# Shaping a nanobody against a Pseudomonas antitoxin domain

Our starting design is a nanobody modelled against a Pseudomonas protein, the antitoxin Xre/MbcA/ParS-like toxin-binding domain-containing protein. The structures and binding outcomes we will see are all predictions, with no affinity measurements behind them.

Target sequence: MSQLELLRLVQTGFFFSDVKCMVESSSLFKARNLVRRITGISTRSVHRLSHSVQAHRLDAQQSAVAFQYAKGLELASKVFGSQMLAEQWLCRPCGRLMGFVPFEMLDTSLGFSVVADYLERLRLGVYQ

Starting nanobody: QVQLQESGGGLVQAGGSLRLSCAASGNIRVIFEMGWYRQAPGKERELVASILITGITDYADSVKGRFTISRDNAKNTVYLQMNSLKPEDTAVYYCAADALLEGENPFYPPEGDYYWGQGTQVTVSS

This is the structural model for those sequences.
């Protein structure tokens, strides 16, 4: 998928159900209430929304943040060898990132870019 | 708690080699990263080399091609082979580890879980 195709998809908005499924696939994302964090919707309202509004869409900003979390976990999983190790690493202060916690950086485009660039530099360095 | 024990420092002539070792002990569940930092008098502590649990390495530009980091995950030990040493490599070398301990909540940001050794002096004479 090209970057422009992804931008169009994010601007259209992800379905709430797709984001909920993404969150449910990760012990970290569940433990940190990521659905509420992205959407502002409580766990009880998430349950009601999932049963009554199948086609509900997130807006473009919410969808971009959902993508940032998903991509951050994907990249960290590649670097650390498993989703479990990546989830644990994301929650820890990183001295190589000036002590910032990578998971806490993923909710802004700048923070995401810094984390993604760091992980990609490490990953690509293996082949150079 | 985690204890980091460095060894292998000392005095060496320029062009020589040293091998540093650092063993981690304690109630460790996993070590995501081990590495070496150095600090010369009047300077800030800087990264020399690091190695992730997956074997991925990262080196400071000033040591690329001369230093090699390696890791024995079974022994929780990291090594730094330092070749072609220069007087500017003179510093106190610190082992560091990013470790998750047994019993810690992995998803709540732990305070102060980056552990440091006491340092070992490396002196390179011209």
């Amino acid at each position: 998928m090209s970057q422009l195709e992804l931008l169009r998809l994010v601007q259209t908005g992800f379905f709430f159900s797709d984001v909920k499924c993404m969150v449910e696939s990760s012990s970290l994302f569940k433990a940190r209430n990521l659905v509420r964090r992205i959407t502002g919707i409580s766990t009880r309202s998430v349950h009601r929304l999932s049963h009554s509004v199948q086609a509900h869409r997130l807006d473009a900003q919410q969808s971009a943040v959902a993508f940032q979390y998903a991509k951050g976990l994907e990249l960290a999983s590649k670097v650390f060898g498993s989703q479990m190790l990546a989830e644990q690493w994301l929650c820890r202060p990183c001295g190589r990132l000036m002590g910032f916690v990578p998971f806490e950086m993923l909710d802004t485009s700048l923070g995401f870019s810094v984390v993604a660039d760091y992980l990609e530099r490490l990953r690509l360095g293996v082949y150079q | 708690q985690v204890q980091l024990q460095e060894s292998g420092g000392g005095l060496v002539q320029a062009g020589g080699s040293l091998r540093l070792s650092c063993a981690a002990s304690g109630n460790i569940r996993v070590i995501f990263e081990m590495g070496w930092y150095r600090q010369a008098p009047g300077k800030e502590r800087e990264l020399v080399a690091s190695i992730l649990i997956t074997g991925i390495t990262d080196y400071a530009d000033s040591v690329k091609g001369r230093f090699t980091i390696s890791r024995d995950n079974a022994k929780n030990t990291v090594y730094l082979q330092m070749n072609s040493l220069k007087p500017e490599d003179t510093a106190v070398y610190y082992c560091a580890a990013d470790a998750l301990l047994e019993g810690e909540n992995p998803f709540y940001p732990p305070e102060g879980d980056y552990y440091w050794g006491q340092g070992t002096q490396v002196t390179v004479s011209s």

Residues are numbered sequentially along each chain, without an antibody numbering scheme. The nanobody's CDR1 sets Phe32 against the target's helices, and CDR2 lies over the target's Val79, Phe80 and Leu122. CDR3 reaches across to the target's Ser27, Leu28 and Ala31, while acidic side chains from these loops meet the target's Arg92, Arg96 and Arg121.

Every substitution is in the nanobody, and each variant is compared with the parent, the best design so far.

## Phe32→Trp

We begin in CDR1, where Phe32 nestles among the target's Phe80, Leu85, Gln88, Trp89 and Arg92. With tryptophan here, predicted binding is greatly reduced. The variant has no dependable placement on the target, perhaps because this largely hydrophobic site has no room for a double ring.

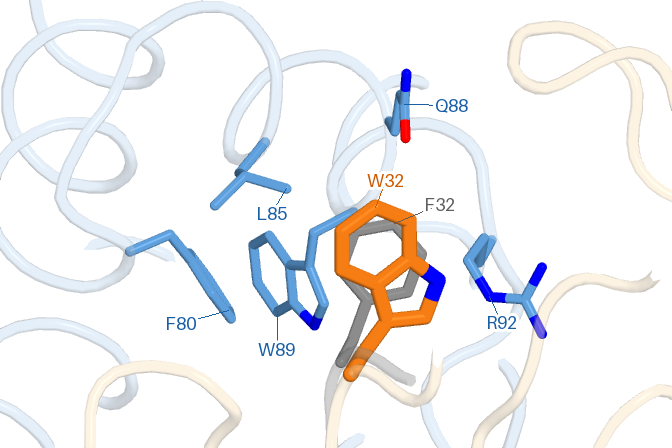
Phe32→Trp beside the target's Phe80, Leu85 and Trp89, with the old side chain gray, the new one orange and target residues blue. In every panel, a dashed line is a polar contact in that particular model; the discussion ignores those that don't recur across predictions.

## Pro109→Ser

Pro109, in CDR3, only grazes the target's Cys91. Serine is predicted to be very harmful, leaving the binding position uncertain. So faint a contact hardly explains that; proline restricts the backbone and may be holding the loop in shape.

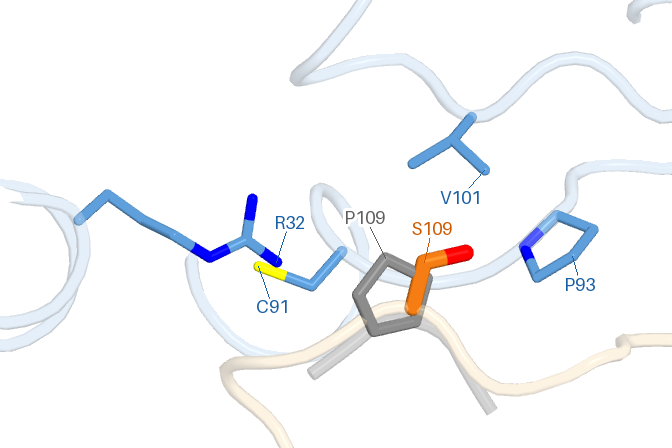
Pro109→Ser with the target's Cys91, Pro93 and Val101.

## Leu100→Tyr/Glu104→Trp

Staying in CDR3, Leu100 brushes the target's Gln88 and Arg92, and Glu104 brushes Arg92. The aromatic pair is far inferior by the score, with no reliable complex. Added bulk or the loss of a negative charge near arginine could be responsible.

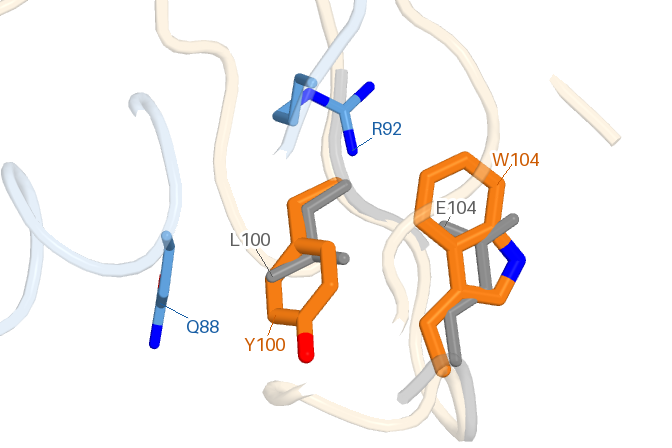
Leu100→Tyr/Glu104→Trp, overlaid on the parent's pose, with the target's Gln88 and Arg92.

## Pro106→Val/Phe107→Leu

Further along the loop, Pro106 rests on the target's Gln88. Phe107 covers the target's Ser27, Leu28, Ala31, Glu87 and Cys91, and its backbone hydrogen-bonds to Arg32. This variant is predicted to impair binding severely, and its placement is unresolved. It gives up both a backbone restraint and a broad aromatic face, and either might matter.

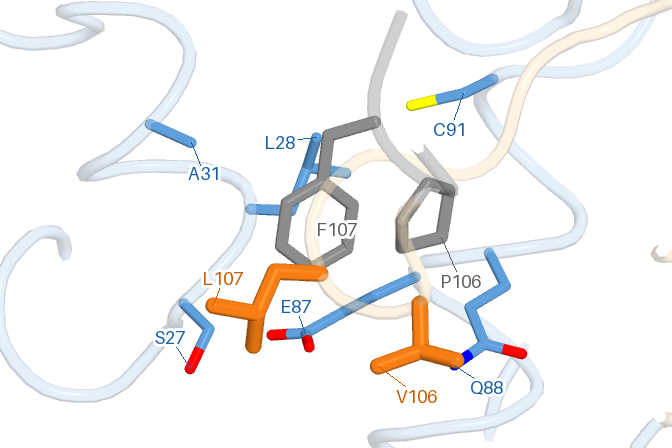
Pro106→Val/Phe107→Leu, overlaid on the parent's pose, with the target's Leu28, Ala31, Gln88 and Cys91.

## Phe32→Leu/Ser50→Asp

Now Phe32, in its site by the target's Phe80 and Trp89, changes along with CDR2's Ser50, which hydrogen-bonds to the target's Arg96. Predicted binding is sharply reduced, and no trustworthy arrangement emerges. Leucine may underfill the site, or aspartate may crowd the nanobody's Glu33 and Asp58, already paired with that arginine.

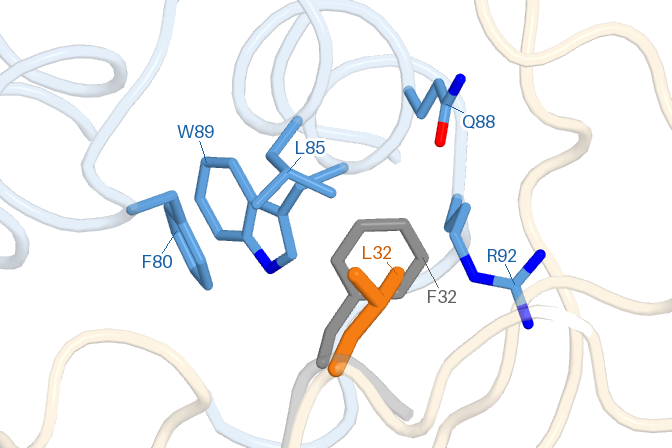
Phe32→Leu, overlaid on the parent's pose, with the target's Phe80, Leu85 and Trp89.

## Asp98→Glu

Asp98 in CDR3 forms a salt bridge with the target's Arg92. Glutamate, one carbon longer, is predicted to be very harmful. There is no reliable complex to inspect, but since the charge is preserved, side-chain length is the likely problem.

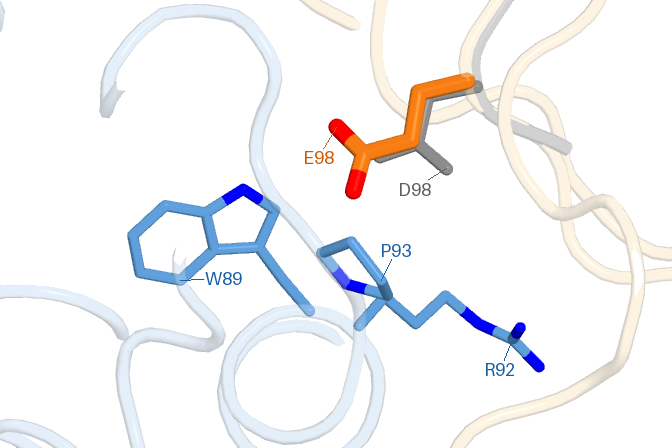
Asp98→Glu with the target's Trp89, Arg92 and Pro93.

## Thr54→Leu

In CDR2, Thr54 hydrogen-bonds to the backbone of the target's Val79 and leans on Phe80. The leucine variant is far inferior by the score and cannot be placed with confidence. Leucine is larger and lacks the hydroxyl, so this spot may prefer something small and polar.

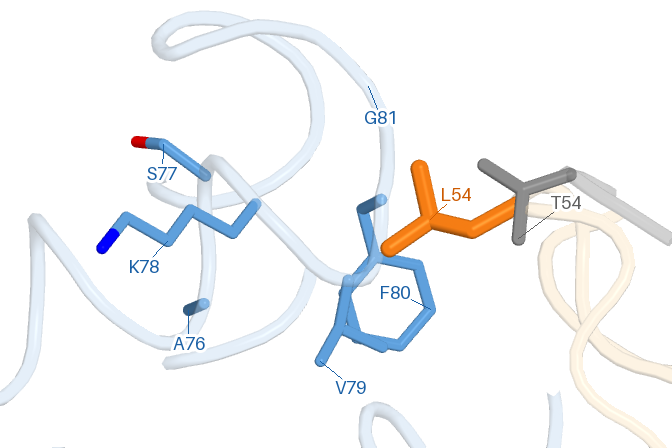
Thr54→Leu, overlaid on the parent's pose, with the target's Val79, Phe80 and Gly81.

## Leu100→Pro/Pro110→Asn

These CDR3 residues make only light contact, Leu100 with the target's Gln88 and Arg92, and Pro110 with its Pro93. Together the substitutions are predicted to impair binding greatly, leaving the complex ill defined. Adding one proline and removing another plausibly reshapes the loop.

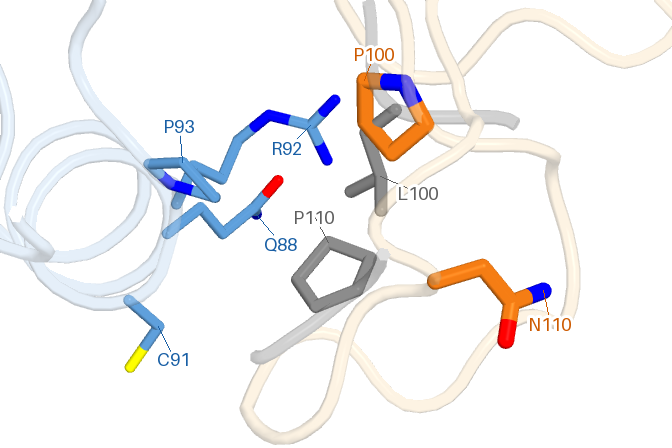
Leu100→Pro/Pro110→Asn with the target's Gln88, Arg92 and Pro93.

## Phe107→Tyr

We return to Phe107, spread between the target's Ser27, Leu28 and Ala31 and its Glu87 and Cys91, and add a hydroxyl. Predicted binding is improved, and this variant becomes the parent.

Tyr107 keeps the contacts with Ser27, Leu28 and Ala31 and the backbone hydrogen bond to the target's Arg32, but leaves Glu87 and Cys91. Elsewhere, the nanobody's Tyr114 settles against the target's Gly95. No hydrogen bond appears for the hydroxyl, so the contacts do not fully explain the gain; the loop may simply seat better.

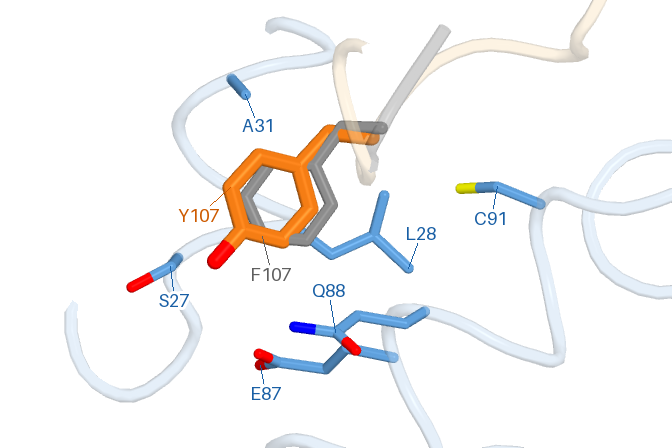
Phe107→Tyr with the target's Ser27, Leu28, Ala31, Glu87 and Cys91.

## Ile53→Ser/Pro106→Val

In this parent, CDR2's Ile53 skims the target's Phe80 and Leu85, and Pro106 still rests on Gln88. The pair is predicted to be very harmful, with no dependable binding position. Valine at 106 has appeared in a poor variant before, but again it has company, and serine's loss of hydrophobic surface could also count.

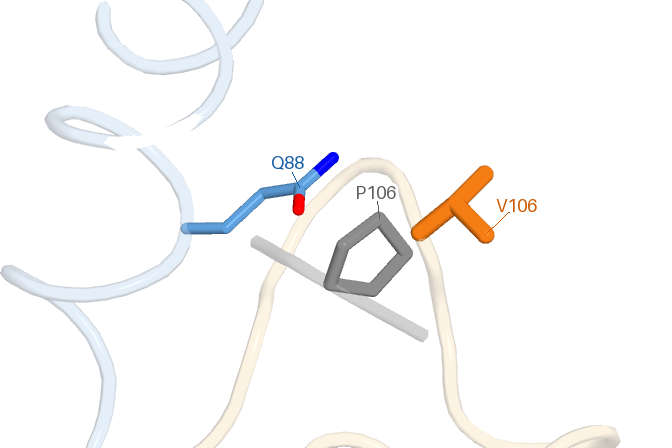
Pro106→Val, overlaid on the parent's pose, with the target's Gln88.

## Ile53→Phe

Here Ile53 changes alone, putting a ring where it lightly meets the target's Phe80 and Leu85. Predicted binding is much reduced, and the nanobody's position becomes uncertain. A light contact, it seems, need not mean there is space to fill.

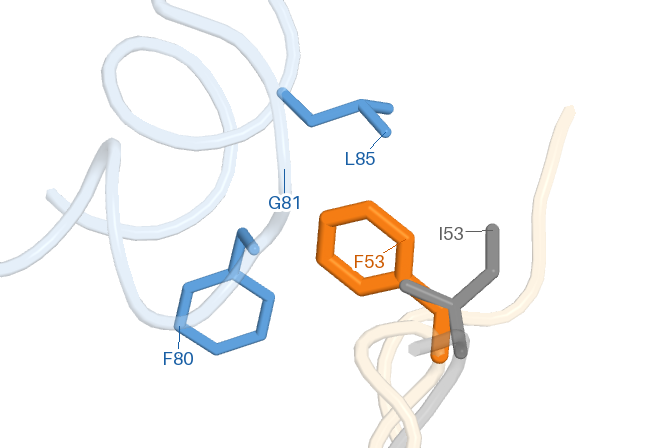
Ile53→Phe, overlaid on the parent's pose, with the target's Phe80, Gly81 and Leu85.

## Leu52→Phe/Pro106→Arg

Leu52 in CDR2 lies against the target's Phe80, and Pro106 against its Gln88. By the score, this variant is far inferior, and it yields no convincing complex. The ring may crowd CDR2, or arginine may loosen CDR3 and bring positive charge near the target's Arg92.

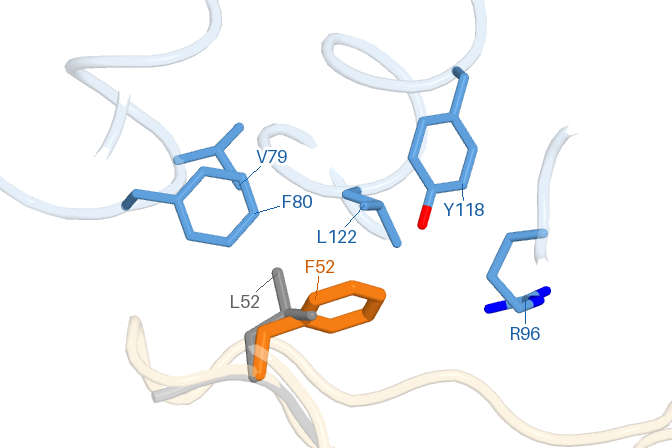
Leu52→Phe, overlaid on the parent's pose, with the target's Phe80, Tyr118 and Leu122.

## Glu33→Asp/Asp58→Ser

Glu33 in CDR1 and Asp58 in CDR2 both form salt bridges with the target's Arg96, and Asp58 also pairs with Arg121 and touches Leu122. Changing both is predicted to impair binding severely, with no reliable placement. Shortening one acid and removing the other probably undoes this charged network.

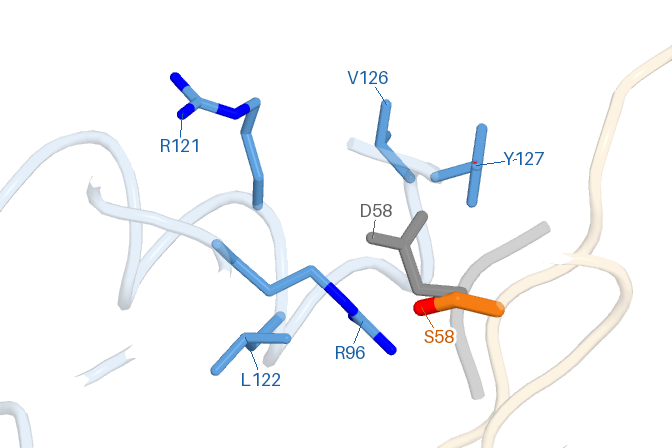
Asp58→Ser with the target's Arg96, Arg121 and Leu122.

## Ile56→Tyr/Pro110→Glu

Ile56 in CDR2 sits on the target's Val79 and Leu122, while Pro110 just reaches its Pro93. Predicted binding is greatly reduced, and the complex is poorly defined. A rigid ring may fit badly at 56, or CDR3 may miss its proline.

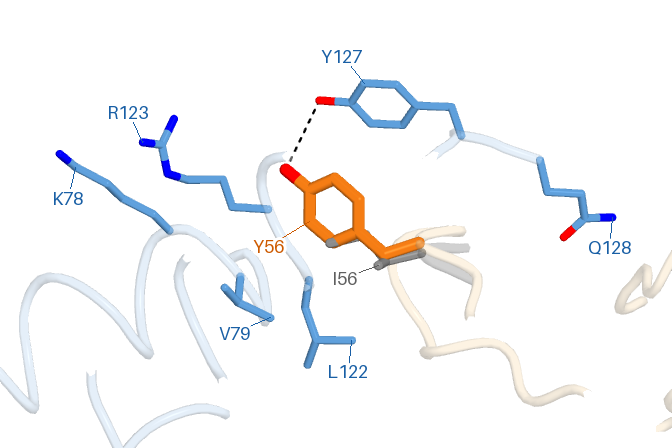
Ile56→Tyr with the target's Val79, Leu122 and Tyr127.

## Ile56→Arg/Tyr114→His

Ile56, still on the target's Val79 and Leu122, now changes together with CDR3's Tyr114, which lies against the target's Gly95. The combination is predicted to be helpful, and it becomes the parent.

Arg56 reaches the target's C-terminal stretch, hydrogen-bonding to the backbone of Arg123 and Gly125, and both bonding to and resting on Tyr127. His114 keeps the Gly95 contact. Elsewhere, the nanobody's Glu33 gains a hydrogen bond to the target's Tyr118, Leu52 meets Leu122, and Ile53 closes on Phe80. In exchange, Thr54 loses its bond to Val79, Asp58 its contact with Leu122, and Asp98 its salt bridge with Arg92.

A long, flexible hydrogen-bond donor suits exposed backbone carbonyls, which offers a plausible explanation, though neither substitution is tested alone.

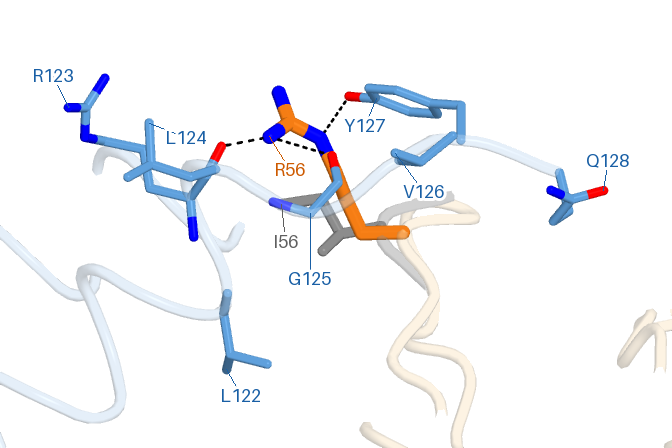
Ile56→Arg with the target's Arg123, Gly125 and Tyr127.

## Phe32→Leu/Asp58→Ser

In the new parent, Phe32 still occupies its site by the target's Phe80 and Trp89, and Asp58 bridges Arg96 and Arg121. This variant is far inferior by the score, without a dependable placement. Losing the ring, the charge or both may be the cause.

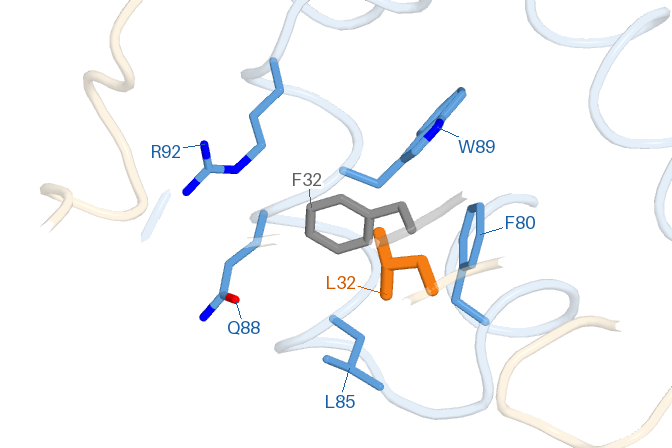
Phe32→Leu with the target's Phe80, Leu85 and Trp89.

## Leu100→Gln/His114→Tyr

Leu100 now sits firmly against the target's Gln88 and Arg92, and His114, beside Gly95, reverts to tyrosine. The pair is predicted to be very harmful, leaving the binding position unresolved. Glutamine may replace leucine's hydrophobic surface poorly, or histidine may matter in this parent; we cannot separate the two.

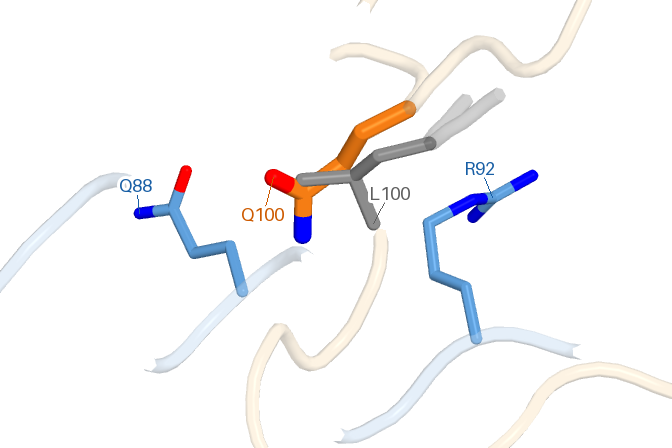
Leu100→Gln with the target's Gln88 and Arg92.

## What the predictions favor

The best design overall carries Ile56→Arg/Phe107→Tyr/Tyr114→His. It is far superior to the start by the score, although its predicted interface is only moderately confident.

Final nanobody: QVQLQESGGGLVQAGGSLRLSCAASGNIRVIFEMGWYRQAPGKERELVASILITGRTDYADSVKGRFTISRDNAKNTVYLQMNSLKPEDTAVYYCAADALLEGENPYYPPEGDHYWGQGTQVTVSS

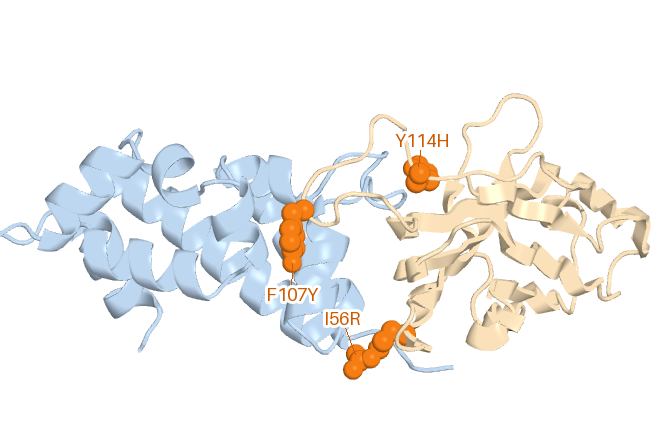
The final complex, with the target pale blue, the nanobody pale orange and the side chains that differ from the start as orange spheres.

So what does this target want? The predictions favor phenylalanine at nanobody position 32, in the site around the target's Phe80, Leu85 and Trp89, and tyrosine at 107, over its Ser27, Leu28 and Ala31. They favor keeping Glu33, Ser50 and Asp58 around the target's Arg96, with Asp58 also reaching Arg121, and compact side chains at 52 to 54.

Arginine at 56 is favored in company with histidine at 114. It engages the target's C-terminal stretch, where the nanobody's Gly55 and Thr57 also make backbone hydrogen bonds in the final model. In CDR3, the predictions support keeping Leu100, the short acid at 98, and Glu104, which ends up paired with the target's Arg92.

They argue against extra bulk at 32, 53 and 54, and against removing CDR3 prolines, most clearly Pro109, since 106 and 110 change only alongside other residues. Even a residue that hardly contacts the target may be holding the interface in shape.